# Shaping a helical minibinder against a single-stranded DNA-binding protein

The starting design was a 75-residue minibinder aimed at a single-stranded DNA-binding protein from an unclassified Microbacterium.

Target sequence: MALRTSTGIRGFVVSDPLLTHTLQRARLYFRFGQERPGSPAAEREYDYGDMVLFGSAAESAYEHLRKGDRFTAEGRVRTDETGRSQFIAGSIGVNGQNHHIRVLHSPAAARDAASADPPSAPERLASSATRE

Starting binder: MSEEKRKRILEILKLVRKEFPKEFQGLAEFFKNPEDENNIAALHGYDFALSVLEEYFGVEASRSEVREVVEEILQ

The predicted pose of the binder on its target:
């Protein structure tokens, strides 16, 4: 086997994510929805499931995923005997197909980005720091 | 289910009740009305119990097996 693969899904968050710190690692839980294939836009139908993540992926997703967000995830599906499905994700990211996404790597960078204006703004500290 | 499996699930779910009382309350509520897709705490409680059983303790339990043990705990 040359490549390792996993199952990918897309959907949208329908409940406020819940983060629980368990015995050994964090666990993130939320309900998600998917548009049912073939349903017309005026009468769009949805299927729902449970999303679960563990560890640092759970903590990271808790920081940036909100109810209403679209996501892409990879992992595996678990289905119980009644047909209820759970997705156990290894990783998850915001599906920014219709949005601009900016990655913030530190609290200081987050504060700077929140206060930063386009290059035409005179209040940015960057103009005084650019001696290069 | 075997009596050994039943005792194992019982021990684990009693631990959940002790250490995660909110999640156990949700699990108990889930079985009162499993079709209620708006009761997020109940859905979470059931899903949490499955995670504890399978991911932490390596026990694969069906919904009916979990229900039987929860009902025993609540007697």
């Amino acid at each position: 086997m040359a490549l390792r693969t996993s199952t990918g899904i897309r959907g949208f968050v329908v409940s406020d994510p819940l983060l629980t710190h368990t015995l050994q690692r964090a666990r993130l839980y939320f309900r998600f929805g998917q548009e049912r294939p073939g349903s017309p836009a005026a009468e769009r139908e949805y299927d729902y499931g449970d999303m679960v993540l563990f560890g640092s992926a759970a903590e990271s997703a808790y920081e940036h995923l909100r109810k209403g967000d679209r996501f892409t995830a990879e992992g595996r599906v678990r289905t119980d005997e009644t047909g209820r499905s759970q997705f156990i994700a290894g990783s998850i990211g915001v599906n920014g197909q219709n949005h601009h996404i900016r990655v913030l790597h530190s609290p200081a960078a987050a504060r700077d980005a929140a206060s930063a204006d386009p290059p035409s703004a005179p209040e940015r500290l960057a103009s005084s720091a650019t001696r290069e | 289910m075997s009596e050994e499996k039943r005792k194992r699930i019982l021990e684990i779910l009693k631990l959940v009740r002790k250490e995660f009382p909110k999640e156990f309350q949700g699990l108990a509520e889930f079985f009162k009305n499993p079709e209620d897709e708006n009761n997020i705490a109940a859905l979470h409680g059931y899903d949490f119990a499955l995670s504890v059983l399978e991911e932490y303790f390596g026990v694969e339990a069906s919904r009916s097996e979990v229900r039987e043990v929860v009902e025993e705990i609540l007697q």

The binder's third helix lay across the target's strands, meeting the aromatic side chains Y29 and F54 and the arginines R27, R31, R76 and R78. On one flank, binder F20 rested on target T20 and T22; on the other, the fourth helix reached the target loop bearing E81 and T82.

All structures and effects described here came from computation, not experiment. Each mutant was made from, and compared with, the best design up to that point, called the working design.

## 1. S51K

S51K was predicted to diminish binding severely. The serine, in the third helix, had hydrogen-bonded to target R27 and nestled against R27 and F54. With lysine, no reliable bound arrangement emerged. A long, positive side chain was probably ill suited to a close fit beside an arginine.

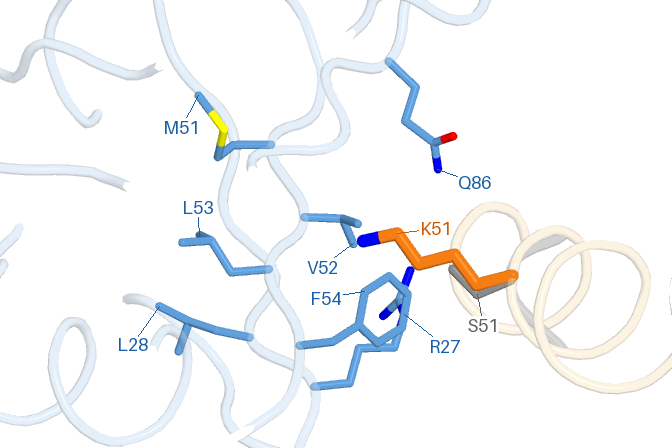
S51K laid onto the earlier pose near target R27, V52 and F54, with the old side chain gray, the new one orange and target residues blue. Dashes in these pictures mark polar contacts in a single prediction; the text goes by what most predictions agree on, which may be fewer bonds.

## 2. H44N

Predicted affinity increased with H44N. Like the histidine, this third-helix asparagine touched target L18 and Y29 and hydrogen-bonded to R27, while binder F48 lost contact with target T20. The contacts did not explain the gain, though a compact amide may have fitted more easily than a ring. The change was carried forward.

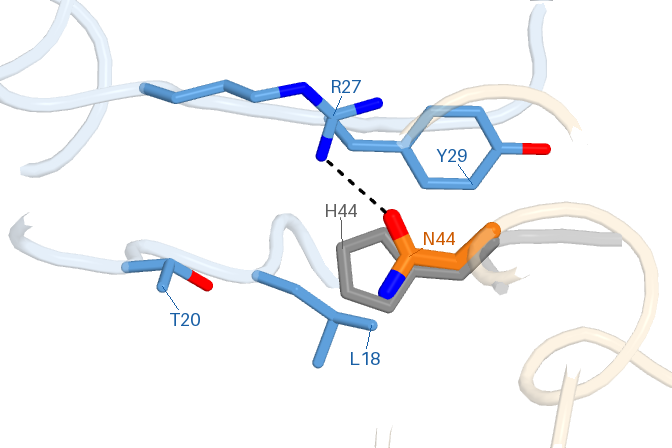
H44N with target L18, T20, R27 and Y29.

## 3. S51A

S51A brought a large predicted loss. Alanine removed the hydroxyl that had bonded to target R27, and the binder could no longer be placed with confidence. Since alanine adds neither bulk nor charge, the hydroxyl itself appeared to matter.

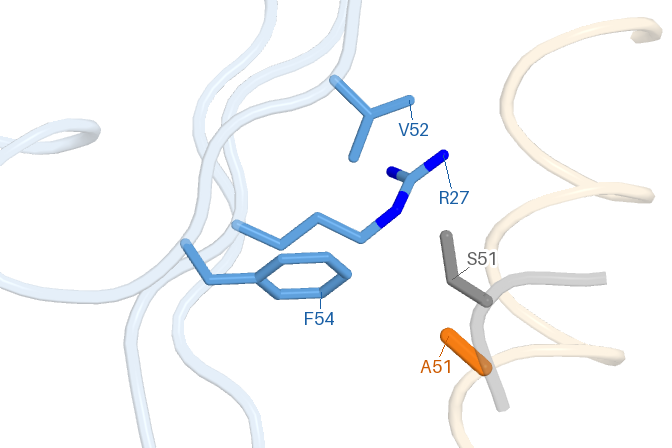
S51A beside target R27, V52 and F54.

## 4. E54L

E54L was predicted to be very harmful. In the working design, this third-helix glutamate formed salt bridges with target R76 and R78; the leucine mutant had no dependable pose. A branched, nonpolar side chain may have sat poorly between the arginines, although shape and charge could not be separated here.

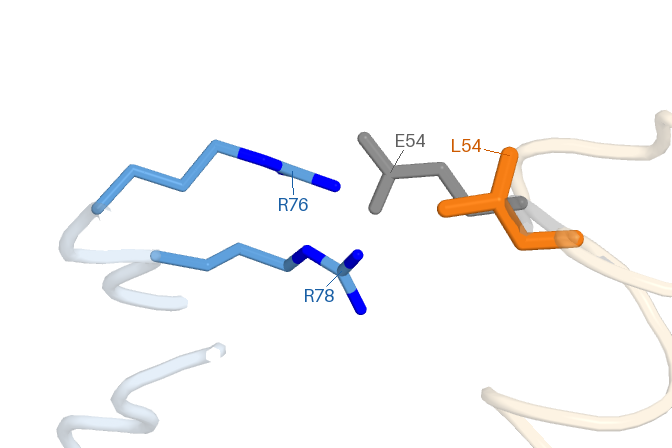
E54L with target R76 and R78.

## 5. Y46V

Predicted affinity decreased sharply with Y46V. The tyrosine had reached from the third helix to hydrogen-bond with target D80, whereas valine made no consistent contact. Binder L50 and A61 also lost their hold on target R78, and S51 its packing against R27. The tyrosine's length and hydroxyl may thus have steadied the surrounding interface.

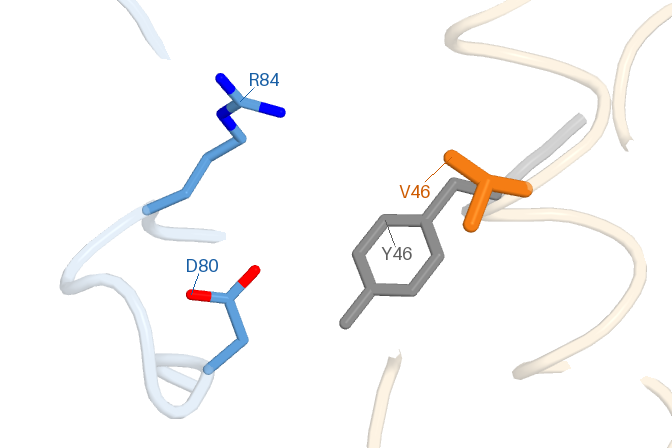
Y46V near target D80 and R84.

## 6. E55D

E55D was predicted to diminish binding. Aspartate kept this third-helix position's packing against target F54 and its salt bridge with R76. Binder F48 regained target T20, but the backbone of binder A61 lost its hydrogen bond to target R78. With the charge preserved, the shorter side chain was the likely cause, perhaps forcing a shift to maintain its contacts.

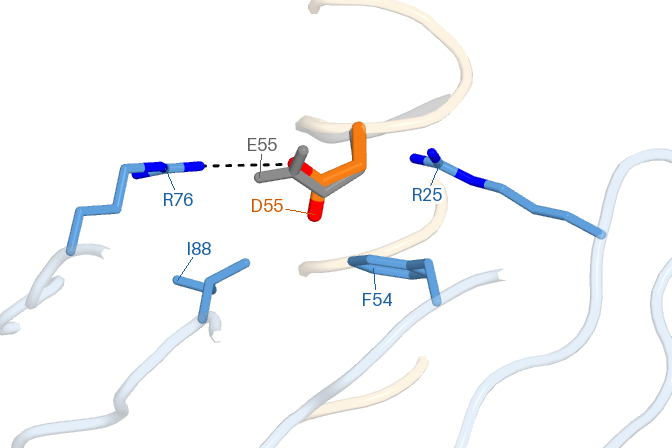
E55D among target R25, F54, R76 and I88.

## 7. F30W

A large predicted loss followed F30W. The phenylalanine, in the second helix, had only grazed target R84, yet tryptophan left the binding mode uncertain. So faint a contact offered little explanation; the larger ring may have disturbed the binder's own packing.

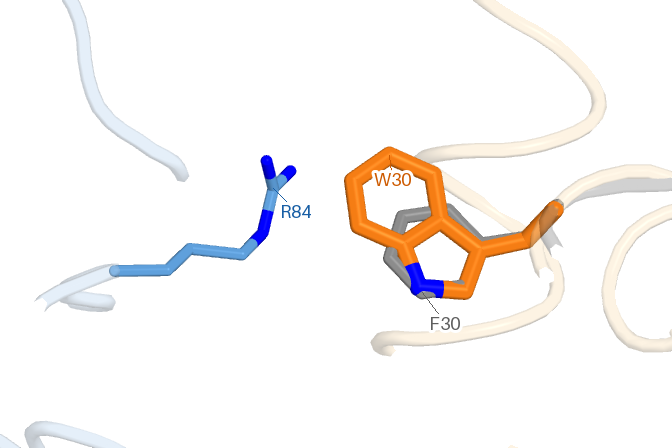
F30W laid onto the earlier pose beside target R84.

## 8. S51M

S51M was predicted to diminish binding greatly, and no credible complex was obtained. Methionine offered more surface for target F54 but could not replace the hydroxyl's bond to R27. Together with lysine and alanine, it suggested that this site needed both small size and hydrogen bonding.

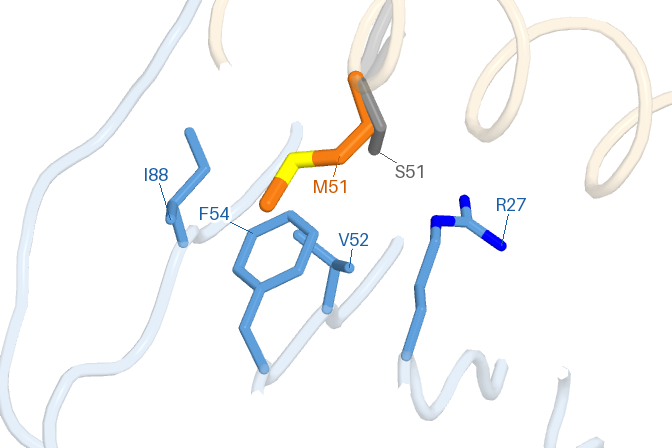
S51M laid onto the earlier pose near target R27, V52, F54 and I88.

## 9. F20H

F20H was predicted to be helpful. In this binder loop, phenylalanine had leaned on target T20 and T22, while histidine touched only T22. No new bond accounted for the gain, but a smaller, more polar ring may have suited the threonine-lined edge. H20 joined N44 in the working design.

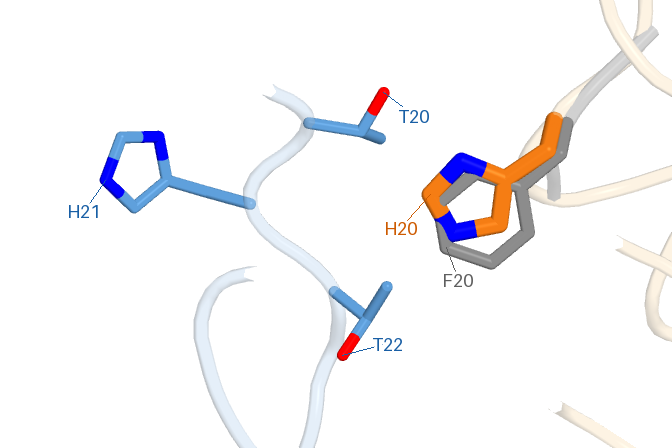
F20H with target T20, H21 and T22.

## 10. D47S

D47S was predicted to boost binding. The third-helix aspartate had formed a salt bridge with target R27 but lay close to the negatively charged target D50. Serine hydrogen-bonded to R27 through both side chain and backbone, and retained the bond to target Q86 and the packing on Y29. Elsewhere, binder E23 gained a hydrogen bond to target T20, while binder F30 and R63 settled against target R84 and D80, respectively.

Relief of charge repulsion probably outweighed the lost salt bridge, illustrating how a charged residue answers to all its neighbours. The working design now carried F20H+H44N+D47S.

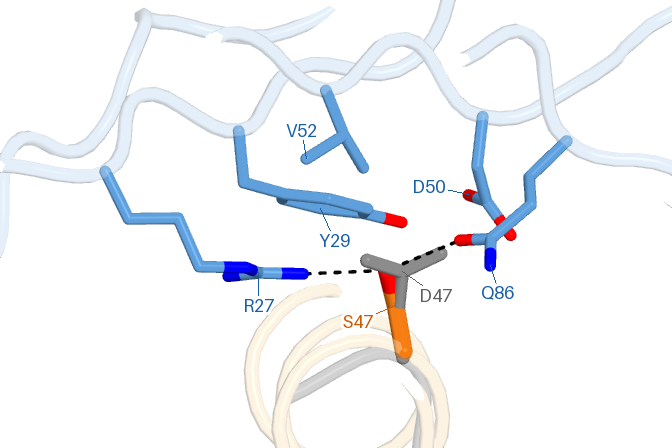
D47S among target R27, Y29, D50, V52 and Q86.

## 11. E55Q

Predicted affinity was essentially unchanged by E55Q, which was not kept. Glutamine gave up the salt bridge with target R76 but still lay against F54. Set beside the earlier aspartate mutant, this suggested that reach mattered more than charge at binder position 55.

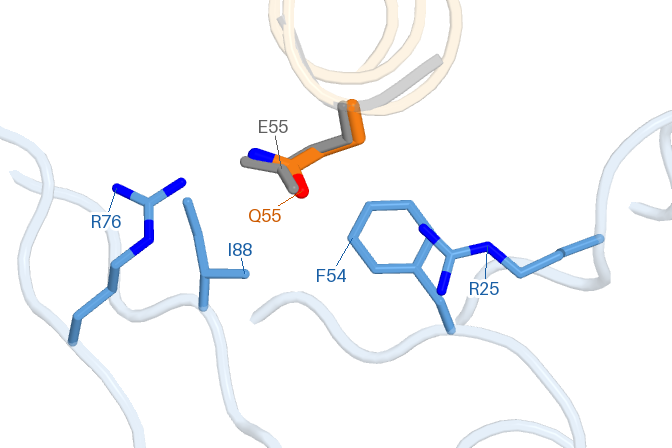
E55Q with target R25, F54, R76 and I88.

## 12. S64R

S64R was predicted to be harmless but offered no advantage, so serine stayed. This fourth-helix residue hydrogen-bonded to target E81 through its backbone, and arginine did the same without adding a salt bridge. A main-chain contact can be largely indifferent to the side chain.

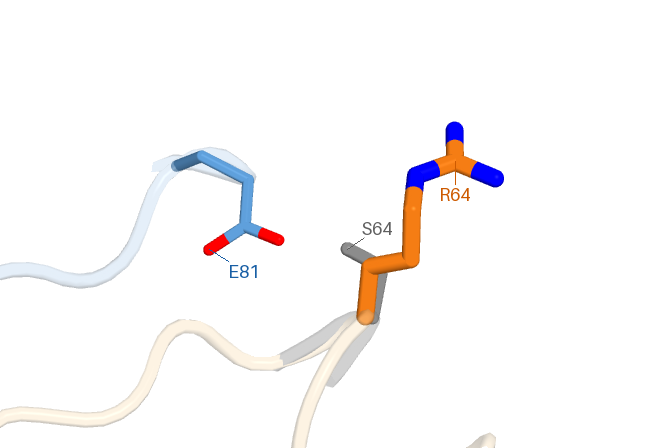
S64R beside target E81.

## 13. E54M

E54M gave neither a clear predicted gain nor a loss, and was set aside. The glutamate by now engaged only target R78; methionine preserved the packing but not the salt bridge. Binder E55 took up a bridge to R78, perhaps compensating, while L50 and A61 lost contact with it. Flexible methionine may have lain along the arginine more easily than leucine, although leucine had been tested in an earlier background.

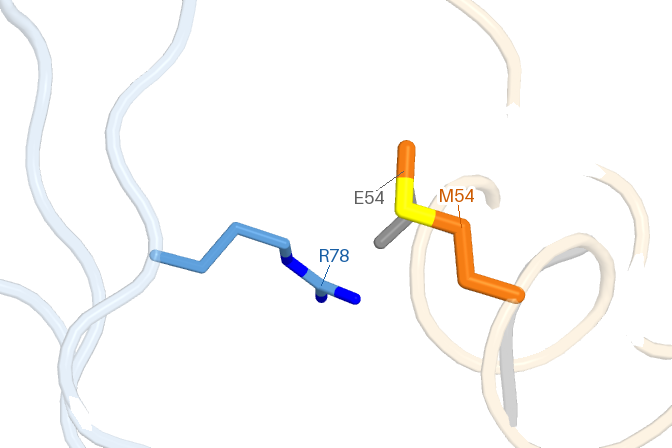
E54M against target R78.

## 14. S64T

With S64T, predicted binding held about level. Threonine kept the backbone bond to target E81 and added a side-chain hydrogen bond to it. That bond may have been worth little at the interface's edge, where water competes for polar groups. Serine was retained.

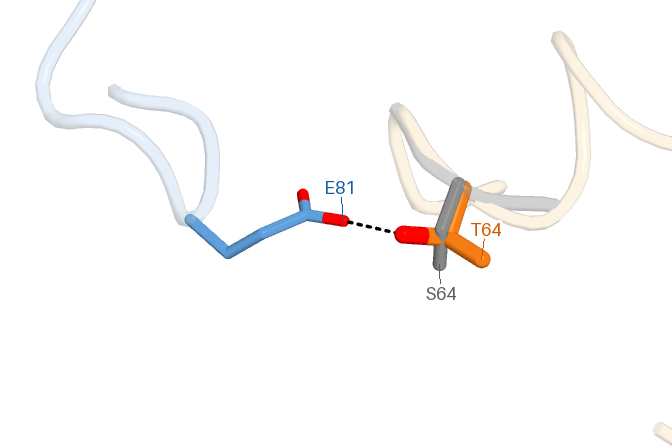
S64T beside target E81.

## 15. E54Q

E54Q was predicted to be neutral and was not adopted. Glutamine still packed against target R78, with a hydrogen bond replacing the salt bridge. Binder E55 and E60 formed salt bridges with R78, while L50 and A61 lost contact with it. As with methionine, a long, flexible side chain seemed sufficient when nearby acids could serve the arginine.

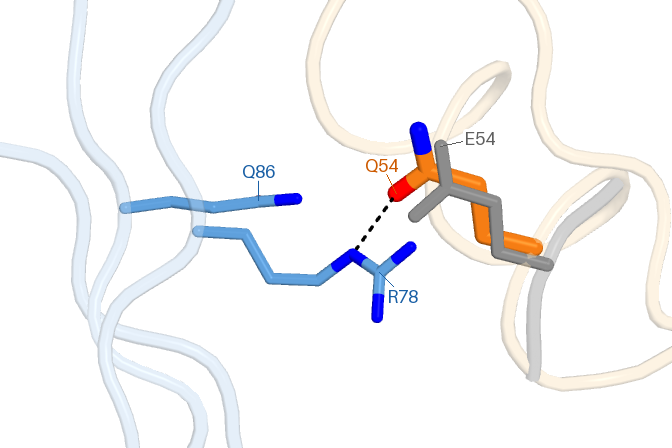
E54Q with target R78 and Q86.

## 16. F48V

F48V made little difference to predicted affinity. The third-helix phenylalanine had covered target T20, T22 and R27, whereas valine reached only R27. Binder E23 lost its hydrogen bond to target T20, and binder Y56 its bond to target T22 and its contact with Q24. Meanwhile, binder L15 and E19 met target L23, and binder H20 hydrogen-bonded to that leucine's backbone. These exchanges apparently balanced, and phenylalanine was kept.

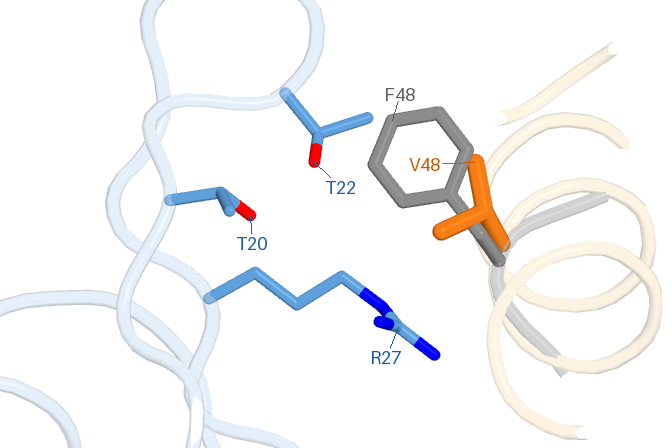
F48V near target T20, T22 and R27.

## What the target favored

The best design overall was F20H+H44N+D47S, with a confidently modelled interface and a large predicted gain over the start.

Final binder: MSEEKRKRILEILKLVRKEHPKEFQGLAEFFKNPEDENNIAALNGYSFALSVLEEYFGVEASRSEVREVVEEILQ

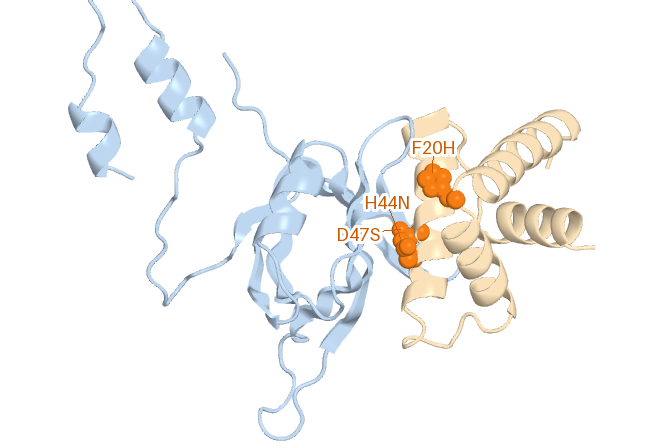
The final complex, with the target pale blue, the binder pale orange and side chains that differ from the start as orange spheres.

The predictions placed the heart of the interface on the binder's third helix and favored small, neutral hydrogen-bonding side chains around target R27: asparagine at binder position 44 and serine at 47 and 51. They also favored tyrosine at 46 to reach target D80, histidine over phenylalanine at 20, and long, flexible side chains at 54 and 55, facing target R78, R76 and F54. Negative charge was dispensable at either of those positions when changed singly, and binder positions 48 and 64 tolerated the alternatives tried.

The modelled outcomes argued against an acid at binder position 47, close to target D50, and against enlarging S51 or removing its hydroxyl. They likewise disfavored valine at 46, leucine at 54, the shorter aspartate at 55 and tryptophan at 30. Although this target surface was rich in arginine, the predictions favored side chains fitted to each local site over negative charge alone.